A helical protein surface that mixes exposed leucine and tryptophan with histidine, arginine and acidic residues poses a problem of balance. A binder must cover the nonpolar patches while offering partners to the polar groups it takes away from water. Here the surface belongs to a DUF4913 domain-containing protein from Actinomycetes, and the binder is a helical miniprotein of 64 residues.

Target sequence: MRFILYQEGPEYGRTLRQLTLWVHHVLLPVYGREVSSTAPWCSAWWEHPEAVAQLHGLWLAWEELTDSDSPGSGPASWHRDCLGPVMLSLRDPAGPFAGCKPGAHRAKETPPVDAMDPFGPPPSDPKD

Starting binder: ESPEENARYYKEFMREKGPEMDAIFDKMEAEAKKKGISAYELVKMEDKVFKKHFEKFKRIKRAQ

Predicted structure:
Amino acid sequence: MRFILYQEGPEYGRTLRQLTLWVHHVLLPVYGREVSSTAPWCSAWWEHPEAVAQLHGLWLAWEELTDSDSPGSGPASWHRDCLGPVMLSLRDPAGPFAGCKPGAHRAKETPPVDAMDPFGPPPSDPKD
Amino acid sequence: ESPEENARYYKEFMREKGPEMDAIFDKMEAEAKKKGISAYELVKMEDKVFKKHFEKFKRIKRAQ
């Protein structure tokens, strides 16, 4: 399965559906924690591209590391190297879910970007 | 049933019933598009359908 950020159209939709099922029926029942302003979680998490990307990566690692044919160290590596960092990042007070409330998704604004000519002359220094 | 036991059944369910579930969800998605049902509502509907099939699967496996 390809990483979701390489996907579009029907492929993206199918991957998101499978990811959503795993998140709702495996990840959150086992690893979900109480939601608060210091550890936020958006109930419409799929509306956050950063969360989708990180959770898909987490699920791909789950499939690899916790397979019955994988080394017995796989589950420990998944918890240490994948689950911990991903959930810490997503639930950060300044992370992708900041400002979302139960039933009230808040879309994030894209950071501003200067002119779209990376090969043009450098911006003038307005003052020295 | 514990969340850990549930996760084990999930892997088995998706291996055995994944294609059947995909067919059901493809029909639901097509119907949702025709009716203008939002992605949010579709996710809720799919979760209910998934839970129904998954709970039935778990009951059958426990009886074996």

All structures and binding changes described here are computational predictions, not experimental observations.

At the start, the binder's first helix sets Y10 against target L21, W22, H25 and V26, and brings F25 and D26 to target R17. Its second helix places Y40 and V43 on target W46, D47 at target H24 and H25, and F50 against target L21 and H25. Each variant is made from the working design, the best so far, and compared with it.

The model's reading of Y10R is a probable large loss in affinity. The binder's tyrosine lies on a mostly nonpolar patch and hydrogen-bonds to the backbone of target W22. Arginine yields no reliable bound structure, plausibly because its charge is costly to bury there.

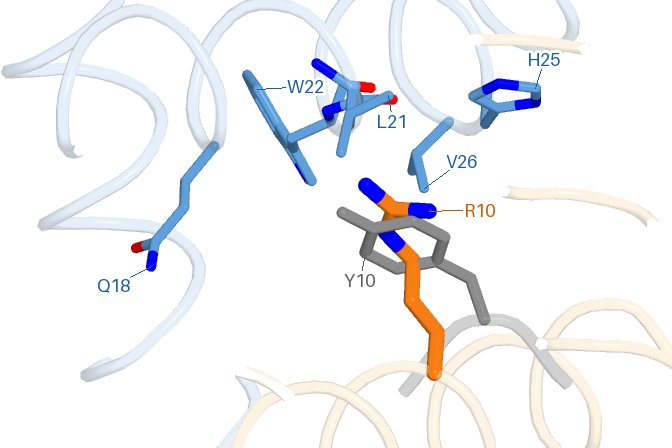
Binder change Y10R beside target Q18, L21, W22, H25 and V26, with the old side chain gray, the new one orange and target residues blue. Dashes in these pictures mark polar contacts in a single prediction; only those that persist from model to model count as bonds in the text.

With D47R in place, the binder is predicted to underperform the working design. The aspartate hydrogen-bonds to target H24 and H25. The variant cannot be placed with confidence, but a long, positive side chain is presumably a poor substitute for a compact hydrogen-bond acceptor.

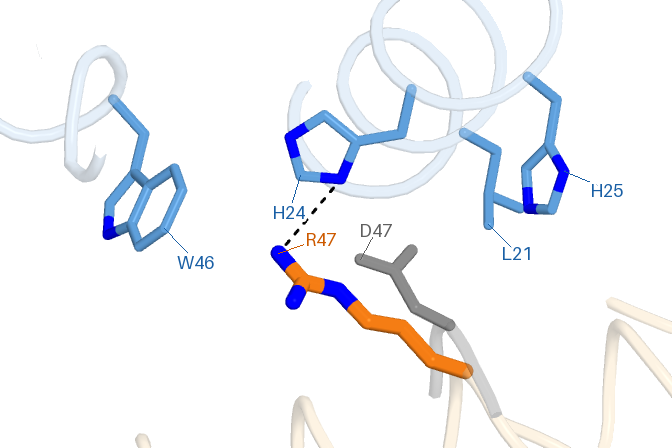
Binder change D47R beside target L21, H24, H25 and W46.

In predicted binding, Y10A with D22E is a large step backward. Alanine removes the ring that covers target L21 and W22, while glutamate lengthens a side chain that only grazes target R17 and Q18. The missing ring is the likelier cause, although the changes come together and give no dependable complex.

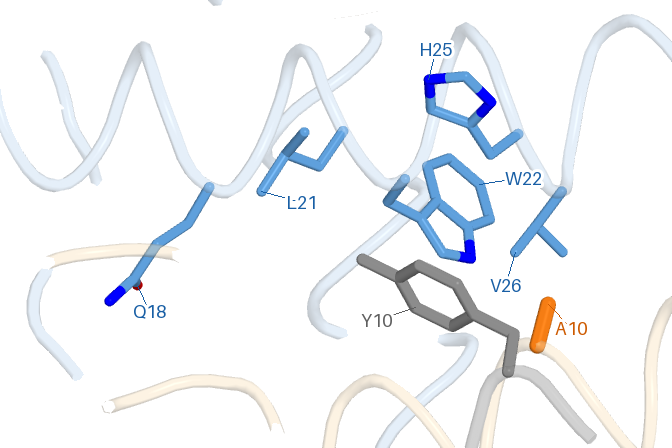
Binder change Y10A beside target Q18, L21, W22, H25 and V26.

Against the working design, the E46D variant loses heavily on computed affinity. E46, on the binder's second helix, merely brushes target R17, and aspartate keeps its charge. Yet no convincing bound arrangement emerges, and the contacts do not explain why.

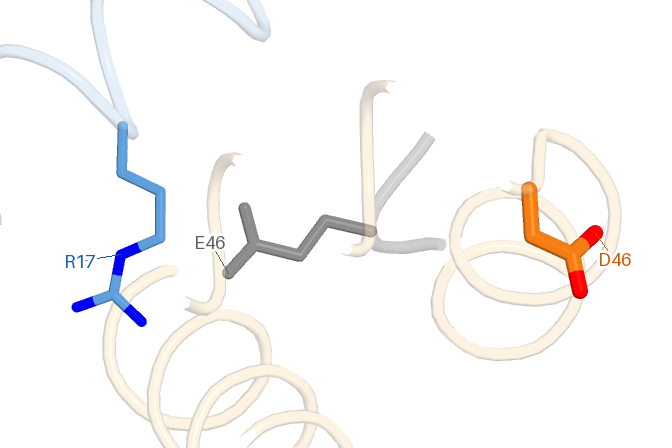
Binder change E46D near target R17, with the variant laid onto the earlier design's pose.

P3E probably makes no real difference to modelled affinity. Proline and glutamate both rest against target V30, which suggests some tolerance at this end of the binder's first helix. The starting sequence remains the working design.

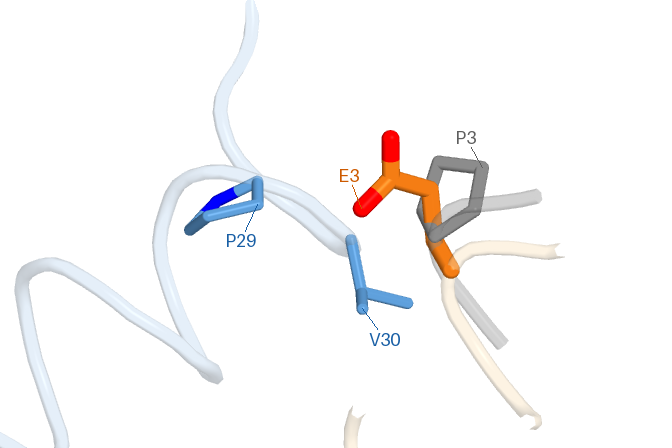
Binder change P3E beside target P29 and V30.

With N6S and F50M in place, the binder is expected to fall far short of the working design. Binder N6 has only glancing contact with target H25, whereas F50 lies against both L21 and H25. Flexible methionine may cover them less well than a flat ring, but the variant's placement is uncertain and neither change is isolated.

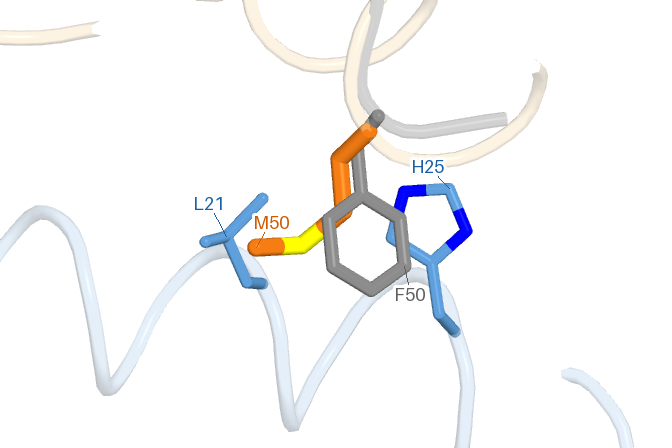
Binder change F50M near target L21 and H25, with the variant laid onto the earlier design's pose.

In predicted binding, Y10F with F25L is a large improvement. Binder F10 keeps its hold on target L21, W22 and V26, giving up the H25 contact and the hydrogen bond to the W22 backbone. The smaller L25 still meets target R17 but no longer L21. Elsewhere, binder K11 gains salt bridges to target E63 and D67. Removing the hydroxyl may let the helix settle where these charges can pair, although this variant alone cannot divide the credit. Both changes enter the working design.

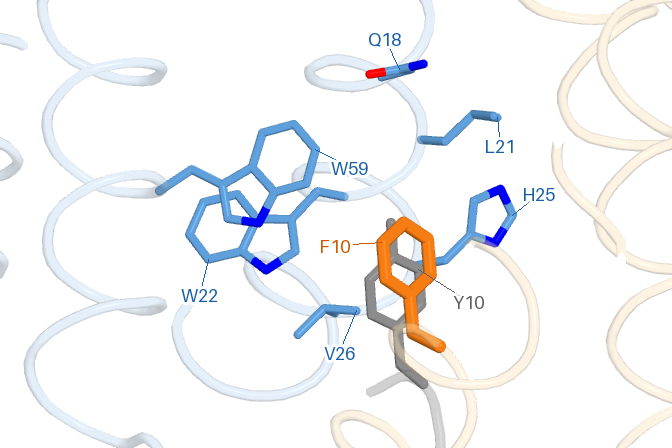
Binder change Y10F beside target Q18, L21, W22, H25, V26 and W59.

Against this new working design, the D22W variant loses badly on predicted affinity. Binder D22 now forms salt bridges with target R14 and R17. Tryptophan trades them for packing against target R17, Q18 and L21, and binder K11 loses its bridge to target D67. Added surface apparently cannot repay the lost charge pairing.

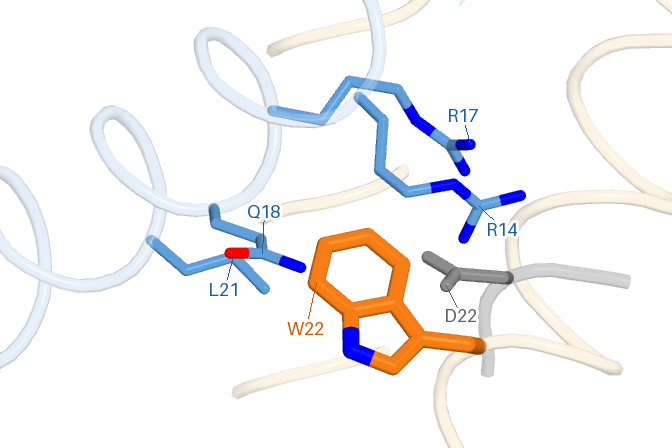
Binder change D22W beside target R14, R17, Q18 and L21.

The forecast for Y40E is a large loss in affinity. The binder's tyrosine leans on target S43 and W46, while glutamate finds no lasting partner. Binder D47 also lets go of target H24, suggesting that the ring helps to seat the second helix as a whole.

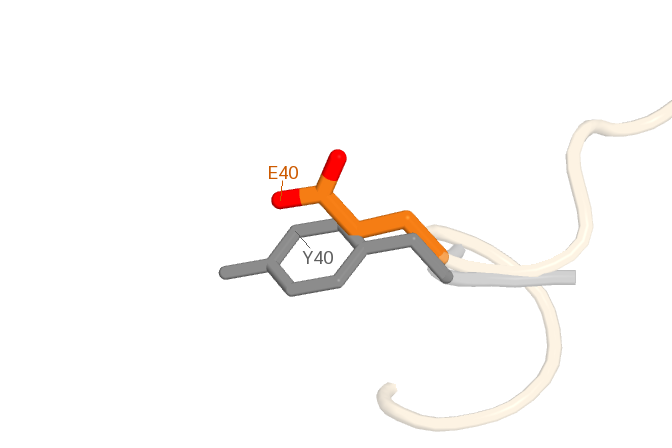
Binder change Y40E, with the old binder laid onto the new pose and no target residue close enough to draw.

With F50E in place, the binder is predicted to bind far more weakly than the working design. No trustworthy complex results. A carboxylate is strongly hydrated, so it is probably ill suited to replace the ring that covers target L21 and H25.

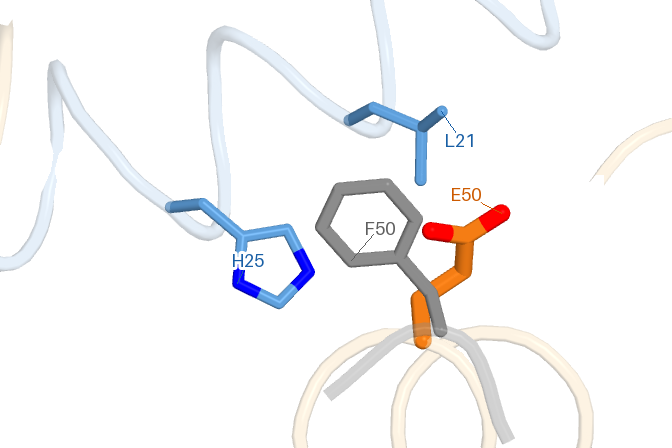
Binder change F50E beside target L21 and H25.

In computed binding, K44E is an improvement over the working design. Neither lysine nor glutamate at this second-helix position touches the target consistently, so contacts do not account for the gain. The charge reversal might act at a distance or within the binder itself. E44 is carried forward.

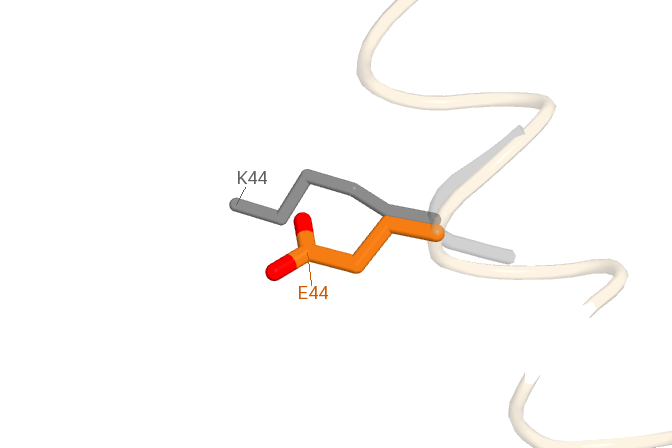
Binder change K44E, with no target residue close enough to draw.

Against the working design, the variant combining L25P and D47E loses by a wide margin on modelled affinity. Binder L25 rests on target R17, and proline, lacking a backbone NH, tends to disrupt a helix. Glutamate keeps the charge of binder D47 but may overreach target H24 and H25. Either could be responsible, and there is no reliable structure to inspect.

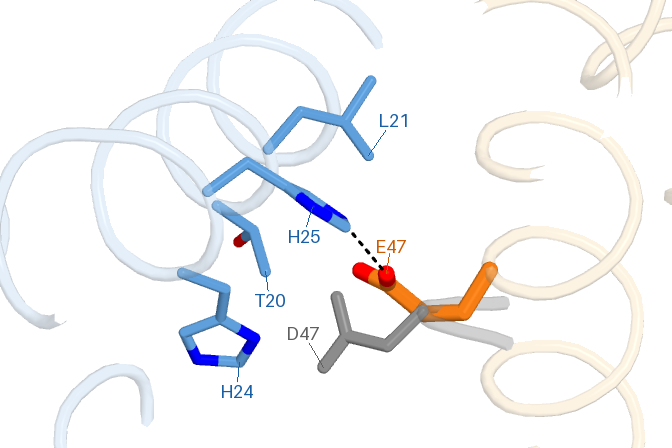
Binder change D47E beside target T20, L21, H24 and H25.

The model reads the reversion F10Y as a probable loss in affinity. Tyrosine keeps the packing on target L21, W22 and V26 and restores the hydrogen bond to the W22 backbone. However, binder K11 loses its bridge to target E63, and binder A7 and M14 leave target W62 and Q18, respectively. This variant isolates the hydroxyl, and suggests that a hydrogen bond can cost more in neighboring contacts than it returns.

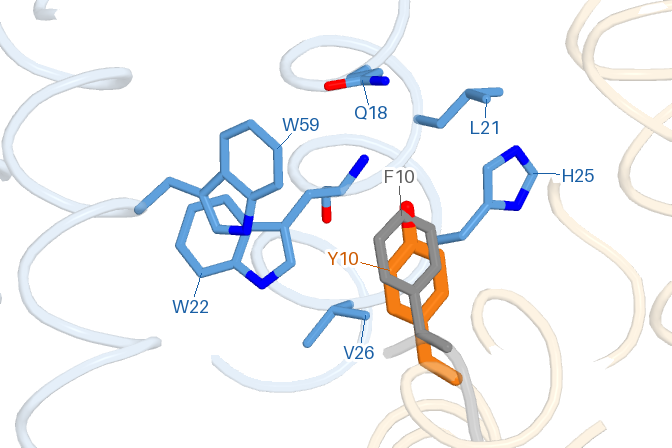
Binder change F10Y beside target Q18, L21, W22, H25, V26 and W59.

With D26W in place, the binder is expected to trail the working design badly. A salt bridge to target R17 gives way to packing on target P10 and R17, and binder K11 loses its bridges to target E63 and D67. As at binder position 22, an acid seems to serve this basic patch better than a bulky ring.

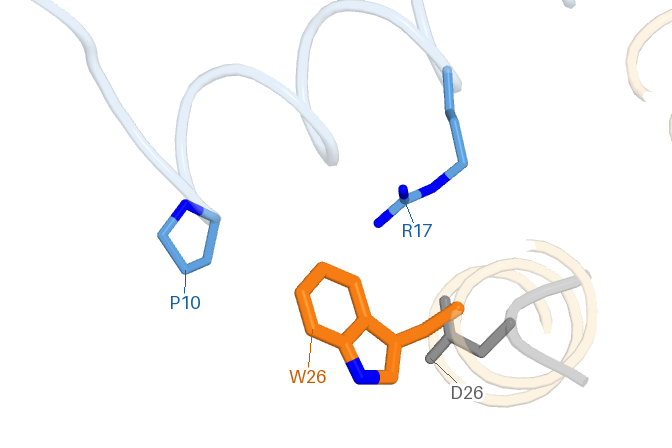
Binder change D26W beside target P10 and R17.

In predicted binding, F10Y with M14L is a large step backward. Tyrosine again bonds to the backbone of target W22, while leucine fails to keep methionine's contact with target Q18. Binder N6 loses its hydrogen bond to the target H25 backbone, and binder K11 its salt bridges. Since F10Y alone costs less, the shorter, branched leucine probably adds to the penalty.

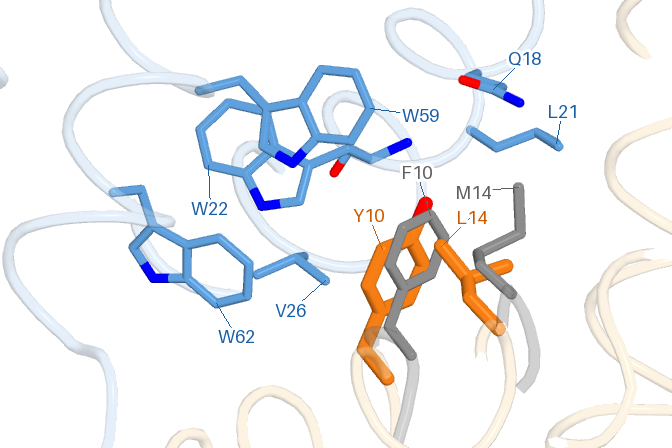
Binder changes F10Y and M14L beside target Q18, L21, W22, V26, W59 and W62.

Against the working design, the A39S variant wins on predicted affinity. Alanine, on the binder's second helix, scarcely reaches target W46 and E47, whereas serine hydrogen-bonds to both. Binder E46 also comes to rest on target R17. Here a hydroxyl seems to find partners already within reach, at little cost in bulk. S39 joins the working design.

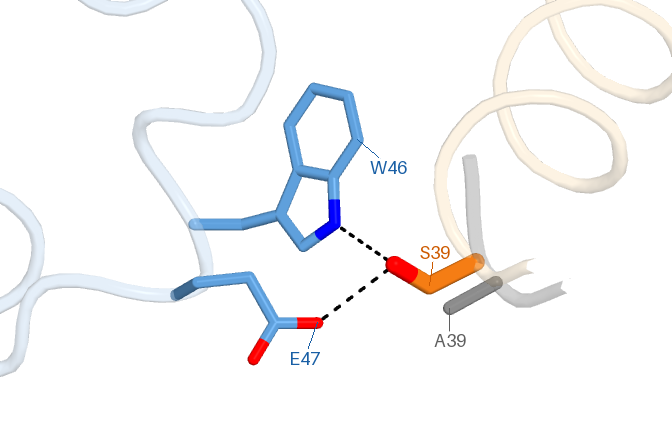
Binder change A39S beside target W46 and E47.

The forecast for N6V with F50Q is a large loss in affinity. Valine gives up the asparagine's hydrogen bond to the target H25 backbone. Glutamine still touches target L21 and bonds to the R17 backbone, but abandons H25. Binder K11 loses its salt bridges, and binder D22 its bridge to target R17. Both changes loosen contact with target H25, so neither can take the blame alone.

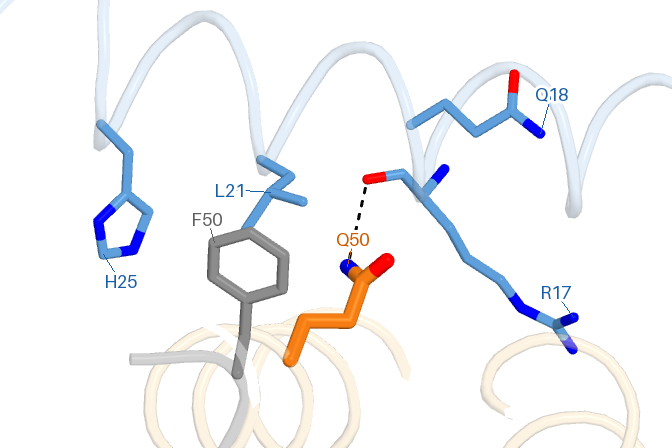
Binder change F50Q beside target R17, Q18, L21 and H25.

The best design overall carries Y10F, F25L, A39S and K44E. Its interface is modelled with confidence, and it is predicted to bind far better than the start.

Final binder: ESPEENARYFKEFMREKGPEMDAILDKMEAEAKKKGISSYELVEMEDKVFKKHFEKFKRIKRAQ

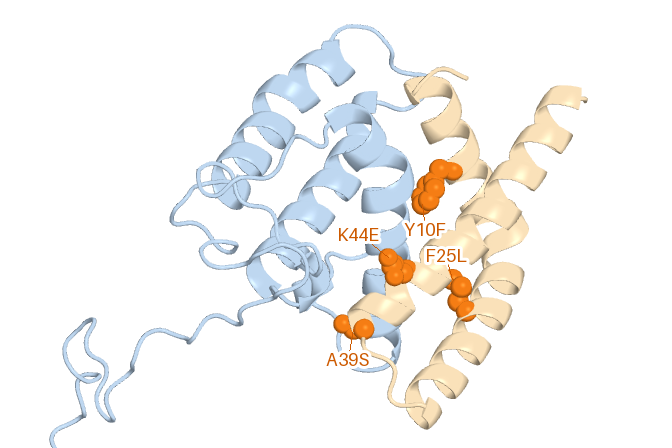
The whole final complex, with the target pale blue, the binder pale orange and side chains that differ from the start as orange spheres.

The predictions favor a binder that covers this target's nonpolar patches with aromatic rings: F10 on target L21, W22 and V26, F50 on target L21 and H25, and Y40 on target W46. Around these they favor matched polar groups. Binder D22 and D26 face the basic patch of target R14 and R17, K11 pairs with target E63 and D67, D47 meets target H24 and H25, and a small hydroxyl at binder position 39 reaches target W46 and E47. Methionine appears useful at binder position 14, leucine is accommodated at 25, and glutamate is preferred to lysine at 44 without any steady contact.

The same predictions argue against putting charge in place of the aromatic rings, exchanging the salt-bridging aspartates for tryptophan, or reversing the charge at binder position 47. Even conservative changes need care, since both a hydroxyl on the ring at binder position 10 and a shorter acid at 46 are predicted to weaken binding.